# Designing a nanobody against a helical face of bacterial thymidine kinase

## The target and its site

The target was a bacterial thymidine kinase, an enzyme that phosphorylates thymidine; the sequence used may be only one domain of it.

Target sequence: MSKLYFRYGAMNCGKTTALLQVAHNYEERGQNVLIMKPALDKKGNDEIVSRLGISRKVDILLDETMHPIFMIQEILDKNIHCILVDEAQFLKREQVDELYTITKLFDIPVISYGLRTSSEMELFEGSERLLAIADRLEELVTICRCGHRATINVRLDRNGNIVFGGQEQVAIDGIDANYESYCGKCHIEQVRGMTKEKILDYVKKK

The site was mostly helical. The helices supplied the target's Ile69, Phe70, Arg93, Glu94, Asp97, Glu98, Tyr100, Thr101, Arg129 and Ile133, and a loop supplied His67. It therefore offered an acidic stretch (Glu94, Asp97, Glu98), a basic residue beside it (Arg93) and a greasy patch around Phe70.

The binder was a nanobody, whose three variable loops (CDR1, CDR2 and CDR3) made the contacts. Its residues are numbered sequentially along the chain, not by an antibody scheme.

Starting binder sequence: QVQLVESGGGLVQVGGSLRLSCVVSGSIFSISPVGWYRQAPGKRREMVADITILGSTDYAGSVKGRFTISRDNAKKTSYLQMNNVKPEDTGVYYCRLRAPEDYWGQGTQVTVSS

Structure prediction before any mutation:
């Protein structure tokens, strides 16, 4: 039975490279893939580019009004063996449910790649639903500057200063966007400015 | 032809309960997300609740905890259970199928009286 996968990681963990490698693996066997990417606006970029510089045009740019389950005839006509979804955190909840349904009723695996959390440590809508119903969850690891596993993206301005709030969608996958991935400890200490010493000082002042 | 027929509207006292039904003629029901919307006098139509084809629900903040959307694919029916109703819940309630095209019912009036 085909499965819905969610492969998630922090920025720069190689998600797009992994997606393109899977596409290559299928195509080397004469098997077709369909690459989807959610559109953030009507003029959304219809290419995906790995950090190794390999680019590929997406087959379907999904806006929020589109429903994957009603594209099933096109998918069948193209003899698709696997659906690959980049930027899956931006999927709508109902689109995730339709992709899940496709895996069960049409026996086509769906492998989705994306972020789990925003730089504000909140779930994206698509990631929340994927974490709830995907058959397989896989973390793609990247490393904090301290050597521990990085799980949190931190947005930086052009001067290297941390930026809180604002629109995250445009900057997350931009190659020019200034993001750095932090482990939880480094995030608390360096981004939130909280240290063990500060807490102990407060509690001792009772 | 896809037709949506709401029923169950009427007069209900503040704090009371009412159950709306939307019966859909057509096999598309089971694969279409369902929404309930309402339009109060002098206001724009607003989303109240929706439910995916897998039963995942979402609610407007003004009704969360008081209203429950459900669907029964065998009966091609969606329900909106309205509990602890308030005067601001007064309006015409519409059911909607959102895919592949928009289909709307004619609406059913709900009036909350003190």
């Amino acid at each position: 039975m085909s499965k819905l996968y969610f492969r998630y990681g922090a920025m720069n963990c190689g998600k797009t490279t992994a997606l393109l490698q899977v596409a290559h693996n299928y195509e080397e066997r004469g098997q077709n893939v369909l690459i989807m990417k959610p559109a953030l606006d009507k003029k959304g970029n219809d290419e995906i580019v790995s950090r190794l510089g390999i680019s590929r045009k997406v087959d379907i740019l999904l806006d929020e009004t589109m429903h994957p389950i009603f594209m099933i005839q096109e998918i069948l006509d193209k003899n698709i063996h696997c659906i690959l979804v980049d930027e899956a955190q931006f999927l709508k909840r109902e689109q995730v449910d339709e992709l899940y349904t496709i895996t069960k009723l049409f026996d086509i695996p769906v492998i989705s790649y994306g972020l789990r959390t925003s730089s504000e440590m909140e779930l994206f809508e698509g990631s929340e639903r994927l974490l709830a119903i995907a058959d397989r969850l896989e973390e793609l690891v990247t490393i904090c500057r301290c050597g521990h596993r990085a799980t949190i993206n931190v947005r930086l301005d052009r001067n290297g200063n941390i930026v809180f709030g604002g629109q995250e969608q445009v900057a997350i996958d931009g190659i020019d966007a200034n993001y750095e991935s932090y482990c939880g400890k480094c995030h608390i200490e360096q981004v939130r400015g909280m240290t063990k010493e500060k807490i102990l000082d407060y509690v001792k002042k009772k | 032809q896809v037709q949506l027929v709401e029923s169950g509207g009427g007069l209900v006292q503040v704090g009371g309960s009412l159950r709306l039904s939307c019966v859909v003629s057509g096999s598309i029901f089971s694969i279409s997300p369902v929404g309930w919307y309402r339009q109060a006098p002098g206001k724009r139509r607003e989303m109240v609740a929706d439910i995916t084809i897998l039963g995942s629900t979402d609610y407007a903040g003004s009704v969360k905890g008081r209203f429950t959307i459900s669907r029964d694919n065998a009966k091609k029916t969606s329900y909106l259970q309205m509990n602890n109703v308030k005067p601001e819940d007064t309006g015409v309630y519409y059911c909607r199928l959102r895919a592949p095209e928009d289909y709307w019912g004619q609406g059913t009036q709900v009036t909350v009286s003190s």

Every structure and every binding effect described here was computed; none was measured.

In the starting model, the binder's Ile28 and Ile31 (CDR1) and Ala99 and Pro100 (CDR3) lay against the target's Phe70. CDR2 ran along the charged helix, and the binder's Arg98 (CDR3) paired with the target's Glu94. Each design below was compared with the parent sequence, meaning the best design up to that point.

## CDR2 beside Arg93

The first design carried S56P. In the parent sequence, the binder's Ser56 in CDR2 hydrogen-bonded to the target's Arg93 through both its backbone and its side chain, and also lay against that residue. With S56P introduced, the predicted verdict for binding was a large impairment, so the starting sequence remained the parent. The model gave no reliable placement for Pro56. Proline has no side-chain hydroxyl and a constrained backbone, so it probably could not replace serine's polar contacts.

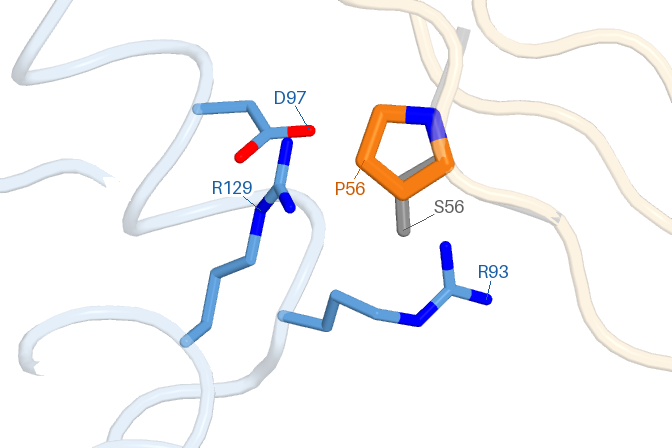
Close-up of S56P laid onto the earlier design's pose, with the old side chain in gray, the new one in orange and the target's Arg93, Asp97 and Arg129 in blue. The close-ups each come from a single predicted structure, whose polar contacts are dashed; a bond that most other predictions lack is treated as absent in the text.

The next substitution was D50N, also in CDR2. The binder's Asp50 formed a salt bridge with the target's Arg93. The D50N variant was set against the parent sequence, and its predicted binding was roughly indistinguishable; the parent was kept. Asn50 had no lasting contact with the target, and the backbone hydrogen bond from the binder's Ser56 to Arg93 was lost as well. Asparagine is close to aspartate in size but uncharged, which suggests that this salt bridge contributed little to the predicted binding.

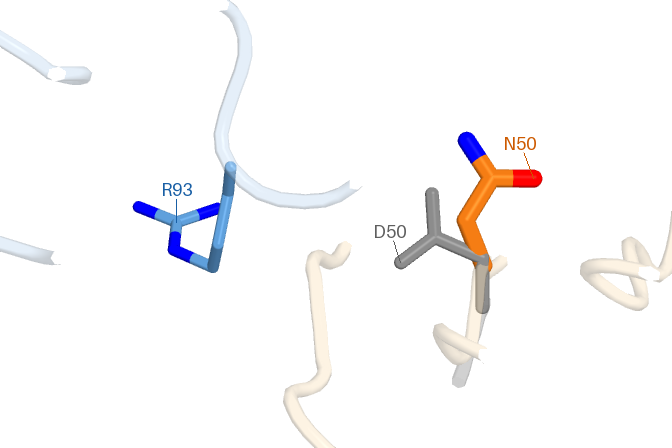
Close-up of D50N, with the target's Arg93.

## CDR1 and CDR3 over the acidic stretch and Phe70

P33N changed a CDR1 residue. The binder's Pro33 rested against the target's His67. The P33N variant behaved in the predictions as an improved binder and became the new parent sequence. Asn33 lay against the target's Glu94 and hydrogen-bonded to Glu98. Elsewhere, the binder's Ile53 gained contact with Asp97, while its Ala99 lost contact with His67 and its Asp50 now sat near the like-charged Glu94. The gain probably reflects a polar amide suiting an acidic surface better than proline's nonpolar ring did.

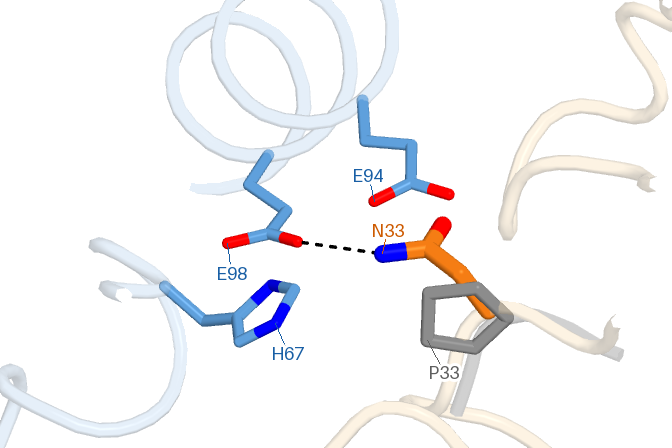
Close-up of P33N, with the target's His67, Glu94 and Glu98.

R98K, in CDR3, was made on top of P33N. The binder's Arg98 held a salt bridge with the target's Glu94. R98K yielded a binder that, compared with the parent sequence, was predicted to grip the target more firmly, and it was carried forward. Lys98 kept the salt bridge and also lay along Glu94, while the binder's Asp50 lost its salt bridge with Arg93. The positive charge facing Glu94 was preserved, and the closer packing there may account for the gain, though the contacts do not settle the matter.

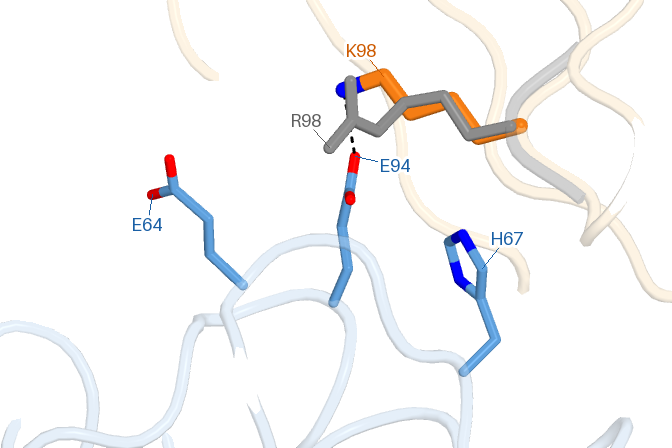
Close-up of R98K, with the target's Glu64, His67 and Glu94.

A99G altered the neighboring CDR3 position. The binder's Ala99 lay against the target's Phe70. When A99G was made in this binder, predicted binding to the target went up, and glycine joined the parent sequence. Yet Gly99 made only marginal contact with the target's His67 and Phe70. A contact was weakened while the prediction improved, so the contacts do not explain this result.

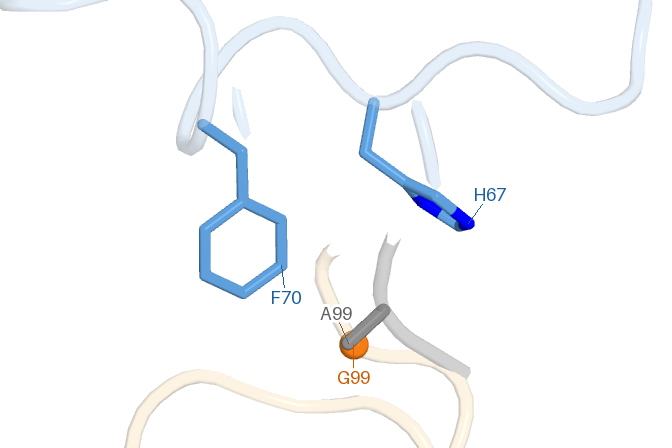
Close-up of A99G, with the target's His67 and Phe70.

G99D then placed an acidic side chain at the same position, where the parent's Gly99 only grazed the target's His67 and Phe70. With G99D made, binding was predicted to be much poorer, and Gly99 was retained. The model could not place Asp99 with confidence. A negative charge is likely to be a poor match for a site containing the nonpolar Phe70 and several acidic residues.

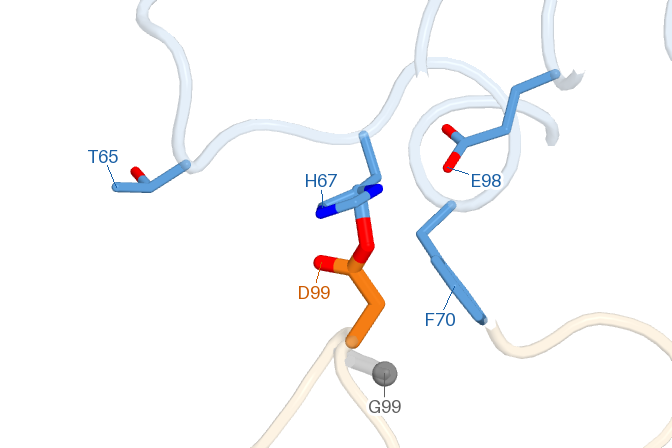
Close-up of G99D, with the target's Thr65, His67, Phe70 and Glu98.

## The edge of CDR2, and back to the center

D58K reversed a charge in CDR2. The binder's Asp58 made slight contact with the target's Arg93. With D58K introduced, the predicted verdict for binding was essentially no change, and the parent stood. Lys58 lay against Arg93 despite their like charges, and the binder's Asp50 regained its salt bridge with that same arginine. The new contacts and the repulsion may have roughly offset each other.

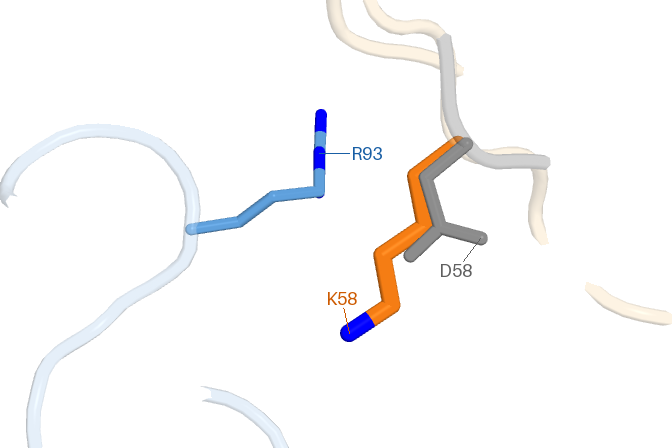
Close-up of D58K, with the target's Arg93.

T57K changed the adjacent CDR2 residue. The binder's Thr57 also touched the target's Arg93 only lightly. The T57K variant was set against the parent sequence, and its predicted binding was about the same, so threonine stayed. Lys57 had the same slight contact with Arg93 as before. The position appears to sit at the fringe of the interface, where a new side chain has little to alter.

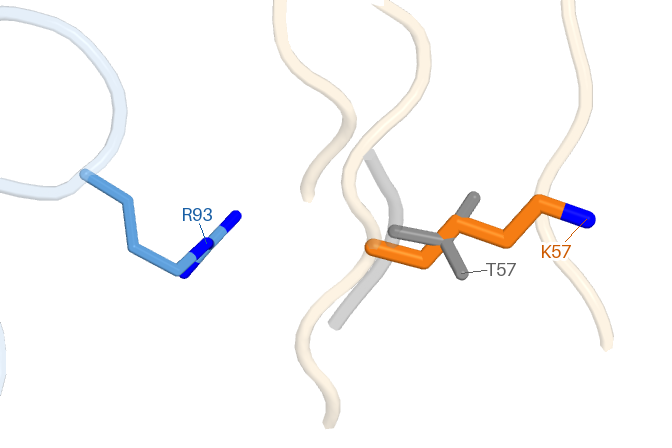
Close-up of T57K, with the target's Arg93.

G99T returned to CDR3, where the parent's Gly99 had only its light contact with the target's His67 and Phe70. The G99T variant behaved in the predictions as a binder about equivalent to the parent sequence, and it was not adopted. Thr99 did lie against Phe70, but that extra contact brought no clear predicted benefit. Contact with Phe70 from this position seems to count for little.

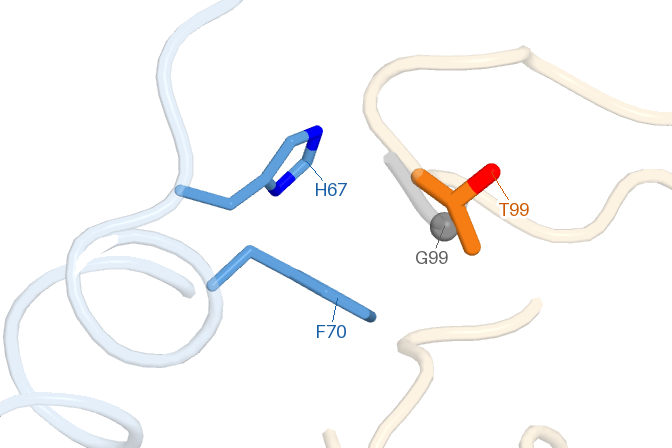
Close-up of G99T, with the target's His67 and Phe70.

L54V trimmed a nonpolar side chain in CDR2. The binder's Leu54 packed against the target's Asp97 and Tyr100. L54V yielded a binder that, compared with the parent sequence, was predicted to grip the target far less firmly, so leucine was kept. No dependable position emerged for Val54. Valine is shorter than leucine and may not have filled the same space.

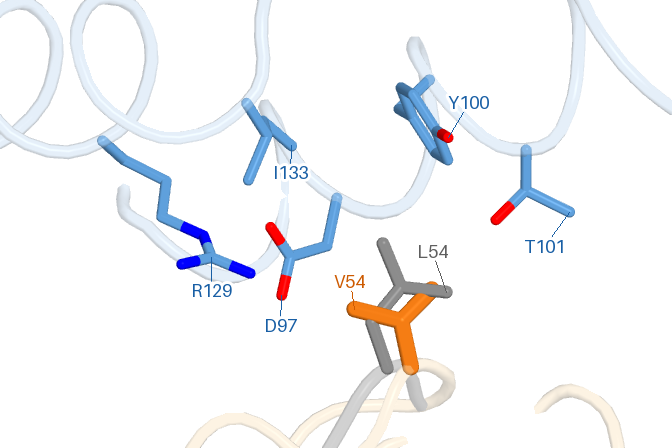
Close-up of L54V, with the target's Asp97, Tyr100, Thr101, Arg129 and Ile133.

N33Y tested a large aromatic residue in CDR1. The parent's Asn33 lay against the target's Glu94 and hydrogen-bonded to Glu98. When N33Y was made in this binder, predicted binding went down sharply, and Asn33 was retained. The modelled pose of Tyr33 was not reliable. Tyrosine can also form hydrogen bonds, so its bulk is the likelier problem.

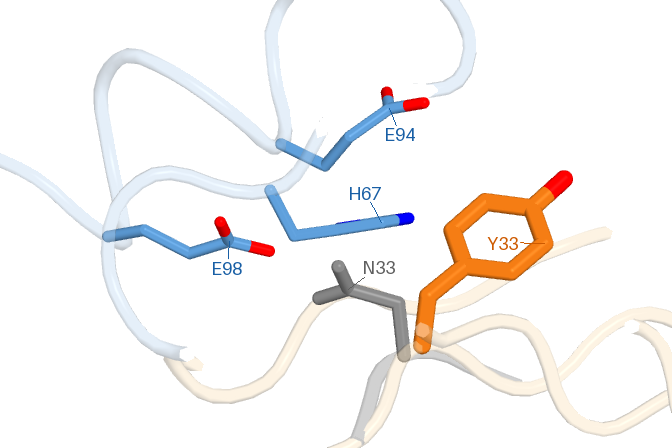
Close-up of N33Y, with the target's His67, Glu94 and Glu98.

## CDR1 and CDR2 along the charged helix

T52S made a small cut in CDR2. The binder's Thr52 packed against the target's Arg93, Glu94 and Asp97 and hydrogen-bonded to Asp97. With T52S made, binding was predicted to be poorer, and threonine stayed. Ser52 kept the hydrogen bond and its contacts with Glu94 and Asp97 but lost the one with Arg93. The binder's Ser56 and Lys98 gained contacts with Arg93 and His67, respectively, without making up the difference. Serine lacks threonine's methyl group, and the lost packing probably mattered.

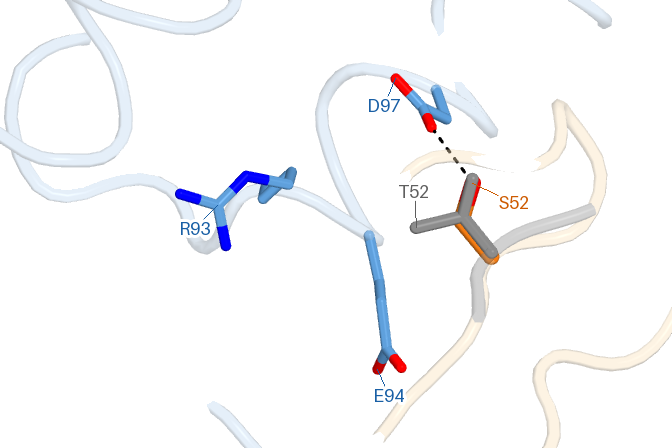
Close-up of T52S, with the target's Arg93, Glu94 and Asp97.

S32P changed a CDR1 residue. The binder's Ser32 made slight contact with the target's Phe70. With S32P introduced, the predicted verdict for binding was a large impairment, and the parent was unchanged. Pro32 lay against Phe70, and the binder's Asp50 regained its salt bridge with Arg93. However, the binder's Ile53 lost contact with Glu98, and its Lys98 no longer packed against Glu94. Proline's rigidity may have disturbed the arrangement of the loops.

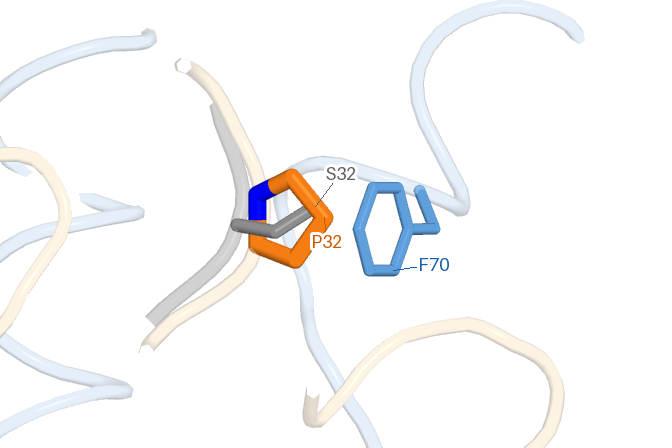
Close-up of S32P, with the target's Phe70.

S56K revisited CDR2, where the binder's Ser56 still hydrogen-bonded to the target's Arg93 through both backbone and side chain. The S56K variant was set against the parent sequence, and its predicted binding was far inferior; serine was kept. Lys56 had no trustworthy pose. A long, positively charged side chain is likely to be repelled by Arg93.

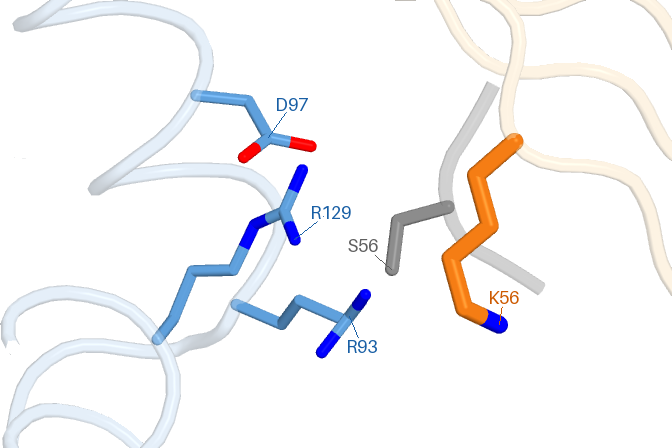
Close-up of S56K, with the target's Arg93, Asp97 and Arg129.

T52G removed the side chain of the binder's Thr52, which packed against the target's Arg93, Glu94 and Asp97 and hydrogen-bonded to Asp97. The T52G variant behaved in the predictions as a severely compromised binder, and Thr52 remained. Gly52 held no stable contact with the target, and the binder's Lys98 lost its packing against Glu94. Without a side chain, glycine could supply neither the packing nor the side-chain hydrogen bond.

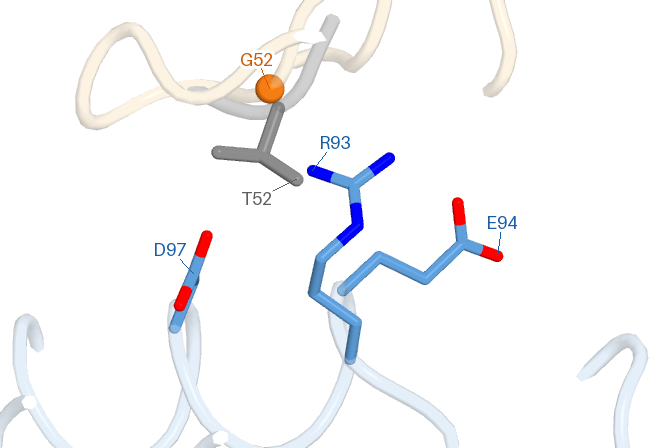
Close-up of T52G, with the target's Arg93, Glu94 and Asp97.

L54Y enlarged the binder's Leu54, which packed against the target's Asp97 and Tyr100. L54Y yielded a binder that, compared with the parent sequence, was predicted to grip the target far less firmly, and leucine stayed. Tyr54 could not be placed confidently. The aromatic side chain was probably too large for the space leucine occupied.

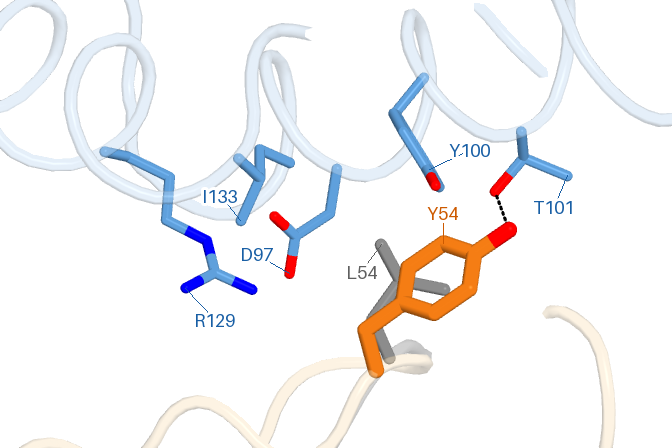
Close-up of L54Y, with the target's Asp97, Tyr100, Thr101, Arg129 and Ile133.

D50W replaced the binder's Asp50, which in the parent sequence sat near the like-charged Glu94 of the target. When D50W was made in this binder, predicted binding went down by a large margin, and Asp50 was kept. Trp50 had no well-defined pose. Removing the charge had been tolerated with asparagine in the starting sequence, so tryptophan's size is the more likely cause.

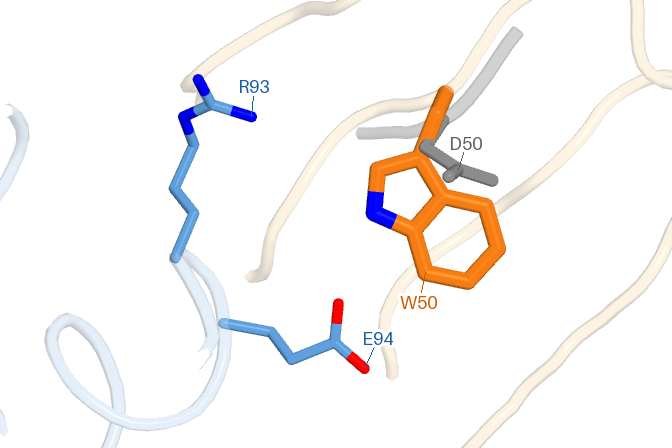
Close-up of D50W, with the target's Arg93 and Glu94.

The best design overall was therefore the starting nanobody with P33N + R98K + A99G. It was predicted to bind far better than the starting sequence, with a confidently modelled interface.

Final binder sequence: QVQLVESGGGLVQVGGSLRLSCVVSGSIFSISNVGWYRQAPGKRREMVADITILGSTDYAGSVKGRFTISRDNAKKTSYLQMNNVKPEDTGVYYCRLKGPEDYWGQGTQVTVSS

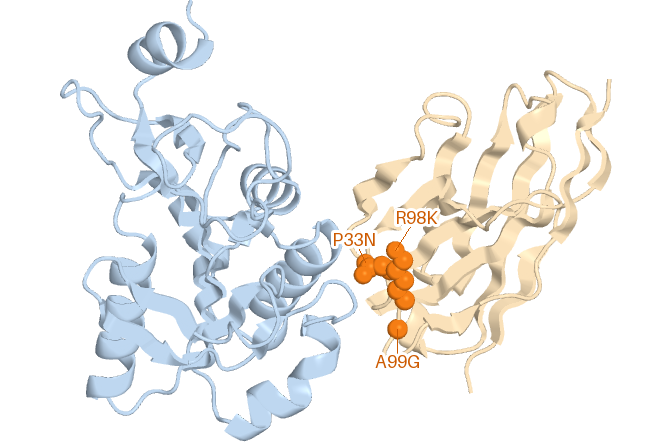
The whole final complex, with the target in pale blue, the binder in pale orange and the side chains that differ from the start shown as orange spheres.

## What this target wants from a binder

The predictions favored a CDR2 that fits the charged helix closely. Position 54 needed a leucine-sized nonpolar side chain against the target's Asp97 and Tyr100, since both valine and tyrosine were predicted to be far poorer. Position 52 favored threonine, which combined packing with a hydrogen bond to Asp97; serine was predicted to be poorer and glycine much poorer. Position 56 favored a small polar serine beside Arg93, not proline or lysine.

Toward the acidic residues, the predictions favored asparagine at position 33, near Glu94 and Glu98, and a positive charge at position 98 facing Glu94, with lysine ahead of arginine. Position 99 was predicted to do better with glycine than with alanine and about as well with threonine, but much worse with aspartate; why glycine surpassed alanine remains unclear.

Position 50 tolerated the loss of its charge in the starting sequence, but not tryptophan's bulk in the later parent. Positions 57 and 58 accepted lysine with little predicted effect, so they offer less leverage. The main things to avoid were proline at positions 32 and 56, oversized aromatic residues at positions 33, 50 and 54, added positive charge at position 56, and negative charge at position 99.